Side-chain substitutions in a minibinder against an RNA polymerase sigma factor

Target, an RNA polymerase sigma factor from Gammaproteobacteria: MTTKIGFQQELPEEVVEQAKRGDMKAFEQIYRTYANACYSVALRICDQTTMAQDVMQESFVKVMRRIESFRGDGRFASWLKQIVIHETINRIRSNNRIHLVGEDELLKSESKDLFNQSWLDVCRDLDSFLSRLSTTARAVLLLHEVEGYSHREIANLFGKSESFSKITLFRAYAALKQLAEKQQERQNALK

Starting binder, 65 residues: SIKEKLKKYRKALIEYKRLNPDDNSGDAFHNALHYIVRVLGADPDEVFYFLLFVKLSSRFGIFFQ

This is the structural model for those sequences.
């Protein structure tokens, strides 16, 4: 029997019901169960540790305010995850307004950590390429490819059109292809 | 070896798809990830990038030669 992780973890239905009634111990149990998962999904989308921490904390504030509206017609973990994703996109949108086109300034200058050495030729290249995308392009890519969001759903999250989602995704793929081609050219030149 | 890990991950992914042929949901990526992590005791981050690599490669052929 394997241990469930992340958003696969289950809470007793009683814990969710107790939290709906304002039981603070029930909220603490929800937090301890899912906080790391919430942080991780936010971090994967936004690639910014401070924003991911802020998203995780604000998401649990929203859980406390909104849990009475959770009707139990689906998994609680899925409901929570959608709150986290929505808050992550809200933060990305907010930063875009402050910086206008500052996302181009997010091209990474910093190398990734050295913790996972030998497996990482493949993983490090992809992680590095994703970190080179604008925050918006990264978010649209991961929402679509990893989280399974439709272009309409992504558009709704960003307050934009479906065309925005389609064009942003196309540009993200093109950027990744170009980065991969440049990496291959560099490897060939070093021969 | 990296080659042996990729072989194991690919075998597990094929088996997941055999066992769950109708999983085309928005959760399909995470369901496959959790299966592979459970069956192999694998690092979730390594499995995440493996699955994303496979998915992107099928679209553009960018990462597999």
């Amino acid at each position: 029997m394997t241990t469930k992780i992340g958003f696969q973890q289950e809470l007793p239905e009683e814990v969710v019901e107790q939290a709906k009634r304002g039981d603070m111990k029930a909220f603490e149990q929800i937090y301890r169960t899912y906080a790391n998962a919430c942080y991780s999904v936010a971090l994967r989308i936004c690639d910014q540790t401070t924003m991911a921490q802020d998203v995780m904390q604000e998401s649990f504030v929203k859980v406390m305010r909104r849990i009475e509206s959770f009707r139990g017609d689906g998994r609680f973990a899925s409901w929570l995850k959608q709150i986290v994703i929505h808050e992550t996109i809200n933060r990305i949108r907010s930063n875009n307004r402050i910086h206008l086109v500052g996302e181009d300034e997010l091209l990474k200058s910093e190398s990734k950590d050295l913790f996972n050495q030998s497996w990482l030729d493949v993983c490090r290249d992809l992680d590095s390429f994703l970190s080179r995308l604008s925050t918006t392009a990264r978010a649209v890519l991961l929402l679509h490819e990893v989280e399974g969001y439709s272009h309409r759903e992504i558009a709704n999250l960003f307050g934009k059109s479906e065309s925005f989602s389609k064009i942003t995704l196309f540009r993200a793929y093109a950027a990744l292809k170009q980065l991969a081609e440049k990496q291959q050219e560099r490897q060939n030149a070093l021969k | 070896s990296i080659k042996e890990k990729l072989k194991k991950y690919r075998k597990a992914l094929i088996e997941y798809k055999r066992l769950n042929p109708d999983d085309n949901s928005g959760d399909a990526f995470h369901n496959a990830l959790h299966y592979i992590v459970r069956v192999l005791g694998a690092d979730p981050d390594e499995v995440f990038y493996f699955l994303l690599f496979v998915k992107l490669s099928s679209r553009f052929g960018i990462f597999f030669q």

The binder's third helix lay across target Arg44, Val122, Cys123, Leu126, Asp127, Glu145, Val146 and Tyr173. Its second helix met the target's N-terminal segment, Lys81, Val146 and Glu147, its first helix touched target Trp119, and its tail reached target Leu176, Lys177 and Ala180.

All structures and outcomes here were predicted by a model, and none was measured. Each variant was built on and compared with the parent sequence, meaning the best binder design up to that point.

1. The predicted affinity conferred by Lys5Arg/Lys55Tyr trailed that of the parent sequence. In the binder's third helix, Lys55 had formed a salt bridge with target Glu145, which the uncharged tyrosine only grazed. In the first helix, position 5 lost its packing against target Trp119. Either loss could have contributed.

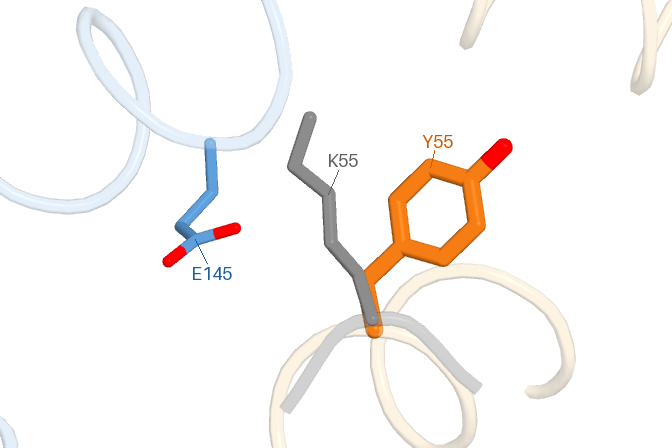
Lys55Tyr beside target Glu145, with the old side chain in gray, the new one in orange and the target in blue. The close-ups each come from a single predicted structure, whose polar contacts are dashed; the text follows the consensus of the predictions, so the two can differ.

2. The sequence containing Lys5Arg/Glu46Tyr/Tyr49Phe/Arg59Met was modelled as binding more loosely. Binder Phe49 kept its packing but lacked the hydroxyl needed to hydrogen-bond to target Asp127. Binder Met59 gave up a salt bridge to target Glu145, and Arg5 found no stable partner. New packing by binder Tyr46 against target Leu120 and Cys123 apparently did not compensate.

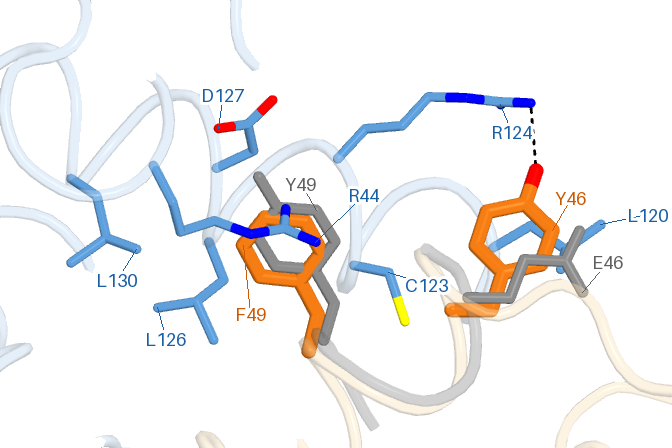
Tyr49Phe and Glu46Tyr among target Leu120, Cys123, Leu126 and Asp127.

3. Phe29Leu/His30Leu probably made a far worse binder, according to the prediction. In the binder's second helix, Phe29 had rested against target Val146, while His30 had hydrogen-bonded to target Lys81 and Glu147. Leucine offers neither an aromatic ring nor polar side-chain atoms, but the variant could not be placed reliably, so its own contacts were unknown.

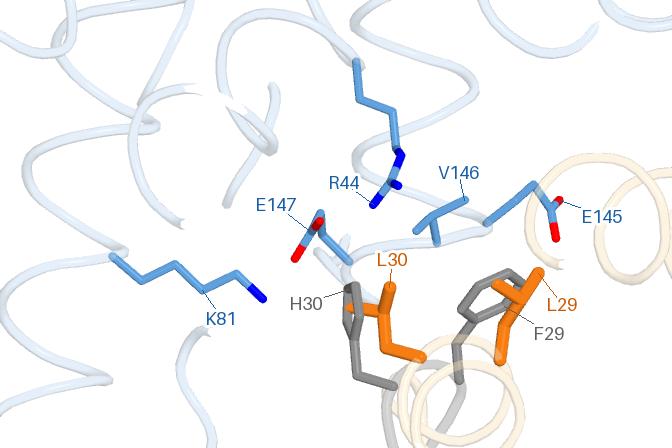
His30Leu and Phe29Leu near target Lys81, Val146 and Glu147.

4. In our computational screen, Phe48Ile/Lys55His was predicted to weaken binding greatly. No trustworthy complex emerged. Binder Phe48 had lain against target Arg44 and Val146, a space that isoleucine may have underfilled. Histidine, shorter than lysine and mostly neutral, was also unlikely to preserve the salt bridge to target Glu145.

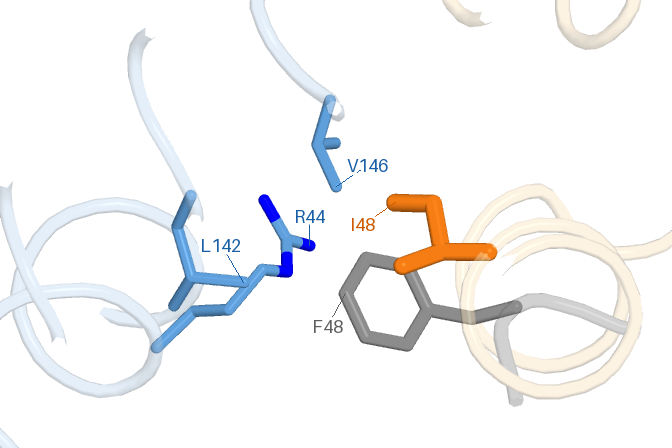
Phe48Ile beside target Arg44, Leu142 and Val146.

5. The computed affinity conferred by Lys5Trp/Phe29Tyr fell far below that of the parent sequence, and the binder's placement became uncertain. Tryptophan added bulk where binder Lys5 had met target Trp119, and tyrosine added a polar hydroxyl to the ring beside the target's nonpolar Val146. Either might have been hard to accommodate.

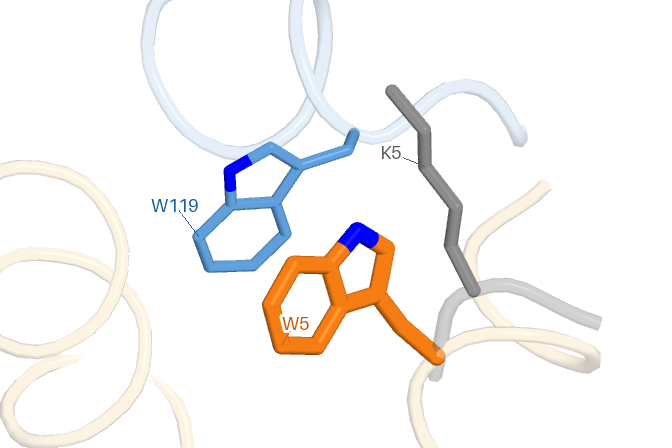
Lys5Trp next to target Trp119.

6. The sequence containing Tyr9Lys/Phe63Tyr was predicted to bind about as tightly as the parent sequence, which was retained. Binder position 9 had no lasting target contact before or after. In the tail, Tyr63 lost the packing that phenylalanine had made against target Leu126 and Phe129. That packing may have mattered little, or been offset by a new contact between binder Tyr49 and target Leu130.

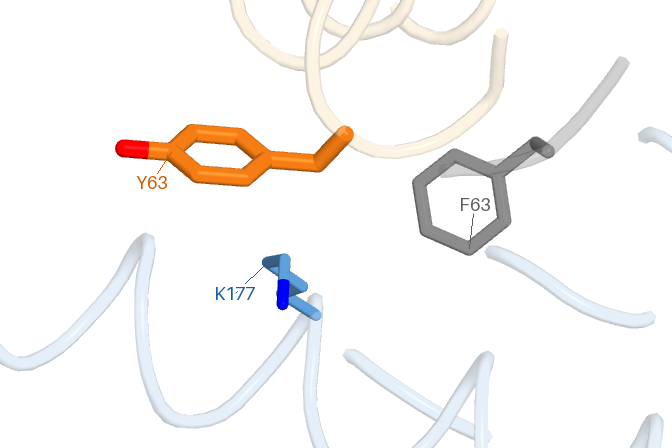
Phe63Tyr with target Lys177, the old binder superimposed on the new pose.

7. Ile2Arg/Lys55Arg was probably a neutral change in the model and was not kept. Binder residue 2 moved from target Trp119 to Asp121, but brought its new positive charge close to target Arg124. Binder Arg55 only brushed target Glu145, losing the salt bridge despite keeping the charge. Gains and losses may have cancelled.

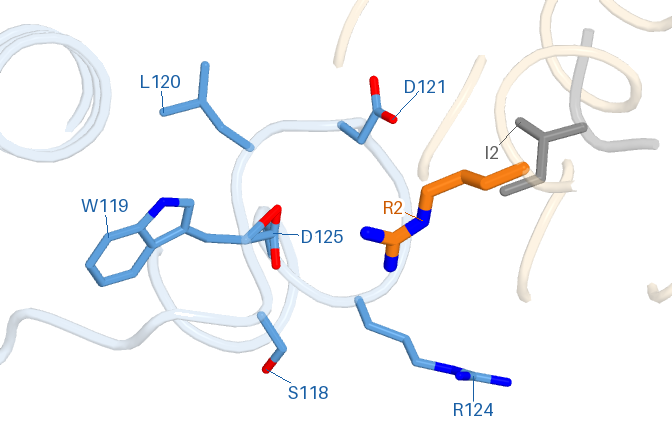
Ile2Arg near target Trp119, Asp121 and Arg124.

8. In the screen, Ile2Tyr/Phe29Leu/Glu46Leu/Phe53Tyr was predicted to weaken binding sharply. The substitutions touched all three binder helices: Ile2 and Glu46 had contacted target Trp119, while binder Phe29 and Phe53 had covered target Val146 and Val122, respectively. With no dependable structure, the loss could not be traced to any one of them.

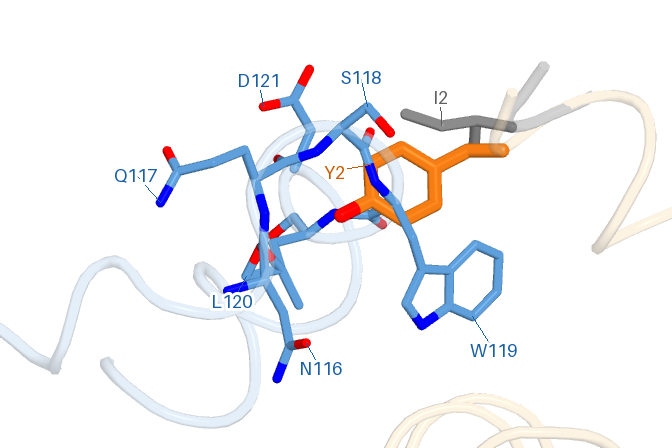
Ile2Tyr beside target Asn116 through Asp121, the variant superimposed on the earlier design's pose.

9. The predicted affinity conferred by Gly26Pro/Phe48Trp exceeded that of the parent sequence. Binder Trp48 kept the contacts with target Arg44 and Val146, and its larger ring system also reached target Leu130 and Leu142, plausibly filling a hydrophobic patch more completely. Binder Pro26 settled against target Gly148, which glycine had only skimmed, and may have stiffened its own loop. Both substitutions were carried forward in the new parent sequence.

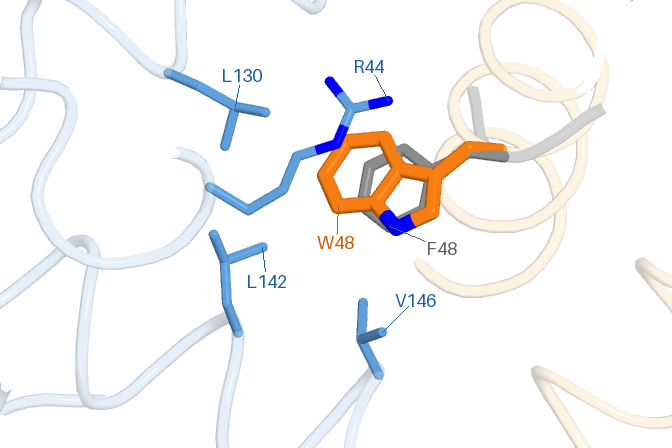
Phe48Trp among target Arg44, Leu130, Leu142 and Val146.

10. The sequence containing Phe29Asn/Trp48Gln/Tyr49Thr/Phe60Leu was expected to bind far more loosely, and it yielded no credible complex. Four aromatic side chains became smaller ones, three of them polar. This probably stripped packing from target Leu126, Leu142 and Val146, and threonine was likely too short to reproduce binder Tyr49's hydrogen bonds to target Arg44 and Asp127.

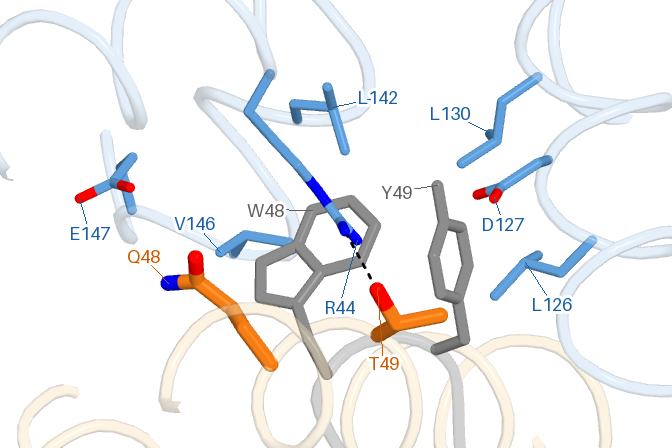
Tyr49Thr and Trp48Gln near target Arg44, Leu126, Asp127, Leu142 and Val146.

11. Ile62Glu/Phe64Arg was probably neutral for computed binding, and the parent sequence stayed. In the binder's tail, Glu62 lost isoleucine's contact with target Lys177 and formed no salt bridge in its place, while binder Arg64 barely reached that lysine. An opposite charge nearby did not guarantee pairing, perhaps because the tail was mobile.

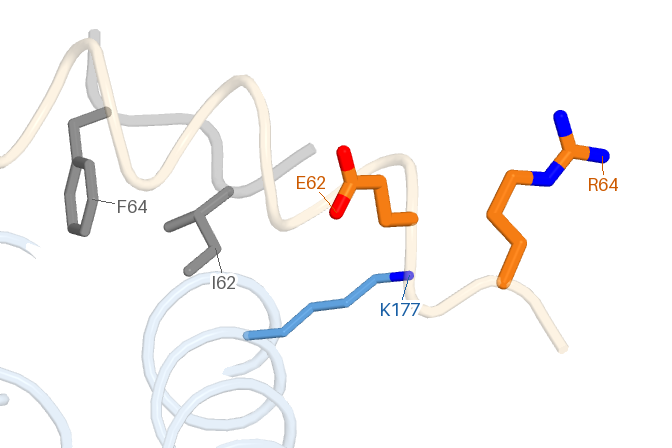
Ile62Glu and Phe64Arg with target Lys177, the old binder superimposed on the new pose.

12. In our screen, Phe29Leu/Asp45Glu/Phe60Tyr/Ile62Gln was predicted to weaken binding severely, leaving the bound arrangement unresolved. The variant lengthened the acid paired with target Arg44 and made the side chains facing target Tyr173 and Lys177 more polar. It also removed binder Phe29, a suspect because every earlier variant altering it had fared similarly.

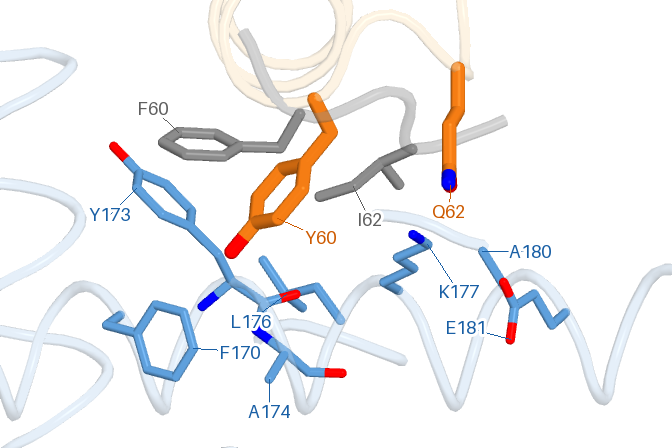
Ile62Gln and Phe60Tyr near target Tyr173 and Lys177, the variant superimposed on the earlier design's pose.

13. The modelled affinity conferred by Ile2Val/Pro26Glu/Asp45Thr/Arg59Ala trailed that of the parent sequence. Binder positions 45 and 59 lost their salt bridges to target Arg44 and Glu145, and binder Glu26 put a negative charge near target Glu153. These electrostatic costs seemingly outweighed the gains, which included binder Val2 packing against target Ser118 and Trp119.

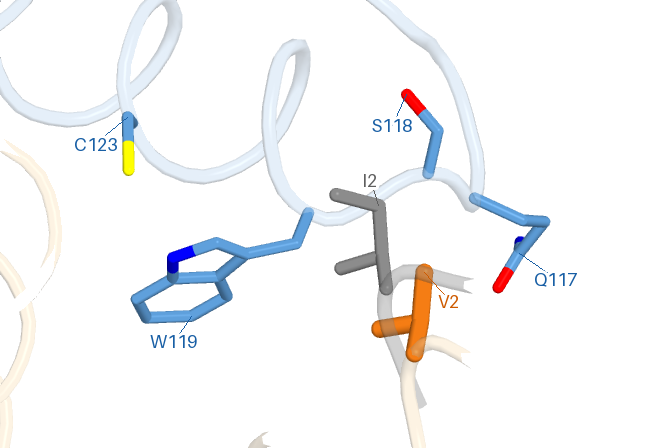
Ile2Val beside target Gln117, Ser118, Trp119 and Cys123.

14. The sequence containing Phe29Leu/Phe63Met was predicted to bind much more loosely and had no well-defined position on the target. Binder Phe63 had made only glancing contact with target Ala180, and its replacement had been tolerated in variant 6. Losing the binder's Phe29 ring from target Val146 was therefore the likelier cause, although that change was never tested alone.

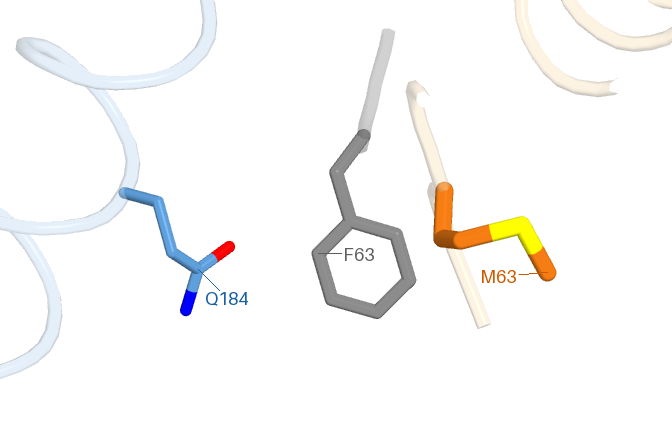
Phe63Met with target Gln184.

15. Phe60Tyr/Ile62Val probably made no difference to predicted binding and was not adopted. Binder Tyr60 leaned on target Tyr173 as phenylalanine had, while binder residue 62 exchanged target Lys177 for Leu176. These conservative substitutions appeared to preserve comparable packing.

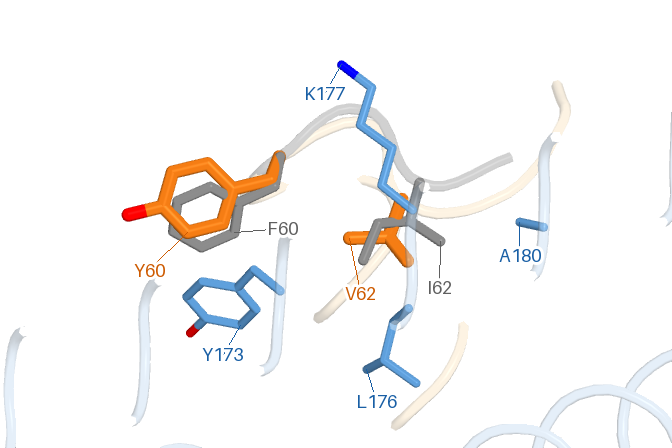
Ile62Val and Phe60Tyr beside target Tyr173, Leu176, Lys177 and Ala180.

16. In the computational screen, Pro26Phe/Phe53Tyr/Leu56Glu/Phe63Tyr was predicted to weaken binding greatly. Binder Leu56 had sat against target Tyr173, where a partly buried charge could be costly, and phenylalanine at binder position 26 may have crowded target Gly148. The complex was too uncertain to check either idea.

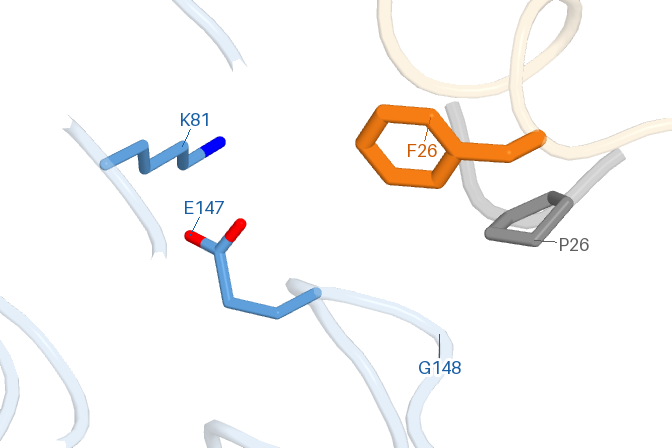
Pro26Phe near target Lys81, Glu147 and Gly148, the variant superimposed on the earlier design's pose.

17. The computed affinity conferred by Pro26Gly/His30Asn/Phe60Leu/Phe64Leu roughly equalled that of the parent sequence, which was kept. Binder Asn30 preserved the hydrogen bond to target Glu147, and binder Leu60 still met target Tyr173. Restoring glycine at binder position 26 carried no evident cost, suggesting that Trp48 mattered more in variant 9, though the accompanying substitutions prevented a clean test.

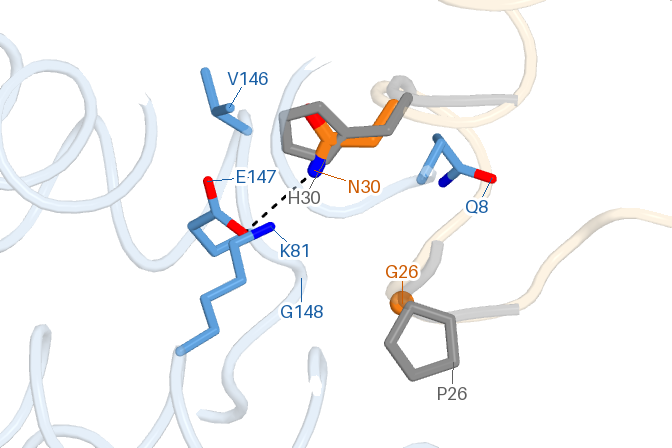
His30Asn and Pro26Gly near target Lys81, Val146, Glu147 and Gly148.

18. The sequence containing Ile2Arg/His34Gln/Arg59Lys/Phe60Ile was predicted to bind more tightly, and all four substitutions were kept. Binder Ile2 had lacked a stable partner in the parent sequence, whereas Arg2 formed a salt bridge with target Asp121 and hydrogen-bonded to the backbone of target Gln117 and Trp119, despite lying near target Arg124. Binder Gln34 replaced histidine's packing against target Ile5 and Gln8 with hydrogen bonds to the backbone of target Thr3 and Ile5. Binder Lys59 maintained the salt bridge to target Glu145, and Ile60 contacted both Tyr173 and Lys177 of the target. The new polar contacts with target loops were a plausible source of the gain, but no substitution was isolated.

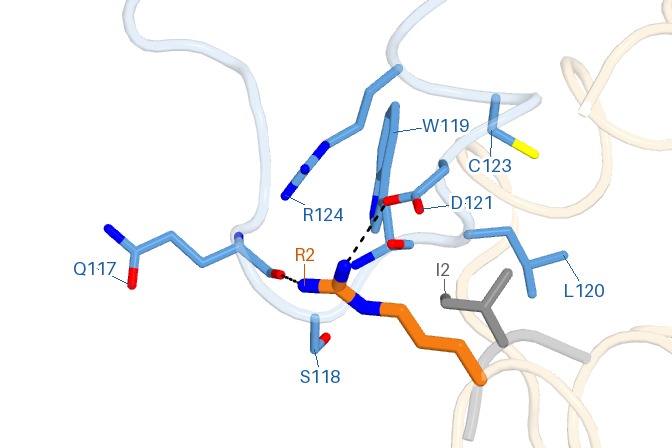
Ile2Arg among target Gln117, Trp119, Asp121 and Arg124.

Variant 18 was the best design overall, with far better predicted binding than the starting binder and a confidently modelled interface. It carried Ile2Arg/Gly26Pro/His34Gln/Phe48Trp/Arg59Lys/Phe60Ile.

Final binder: SRKEKLKKYRKALIEYKRLNPDDNSPDAFHNALQYIVRVLGADPDEVWYFLLFVKLSSKIGIFFQ

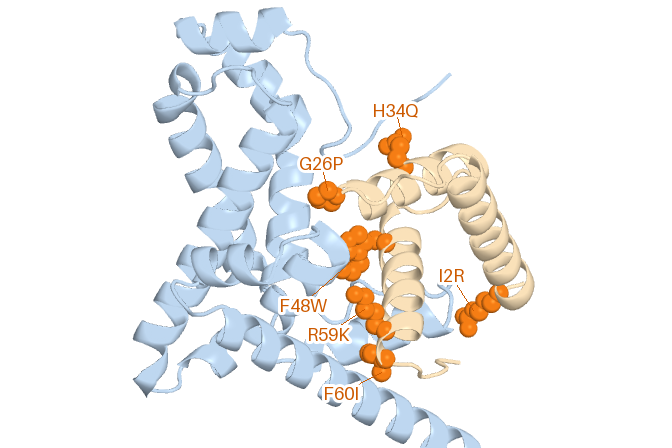
The final complex, with the target in pale blue, the binder in pale orange and the side chains that differ from the start as orange spheres.

For this target, the predictions favored aromatic side chains at the centre of the interface. These were binder Phe29 against target Val146, binder Trp48 against target Arg44, Leu142 and Val146, and binder Tyr49 against target Leu126, with a hydrogen bond to target Asp127. Around them, the favored designs matched the target's charges with an acid at binder position 45 for target Arg44, lysine at 55 and lysine or arginine at 59 for target Glu145, and arginine at 2 for target Asp121. They also had hydrogen-bonding side chains at binder positions 30 and 34, and hydrophobic ones at 56 and 60 against target Tyr173. Binder position 60 and the tail accepted varied side chains.

The predictions argued against replacing binder Phe29, since every variant that did so fared far worse. They also disfavored variants that shrank binder residue 48, removed the hydroxyl or ring of Tyr49, neutralized positions 45, 55 or 59, or placed an acid at 26 or 56. Because substitutions always came in groups, each of these preferences remained an inference.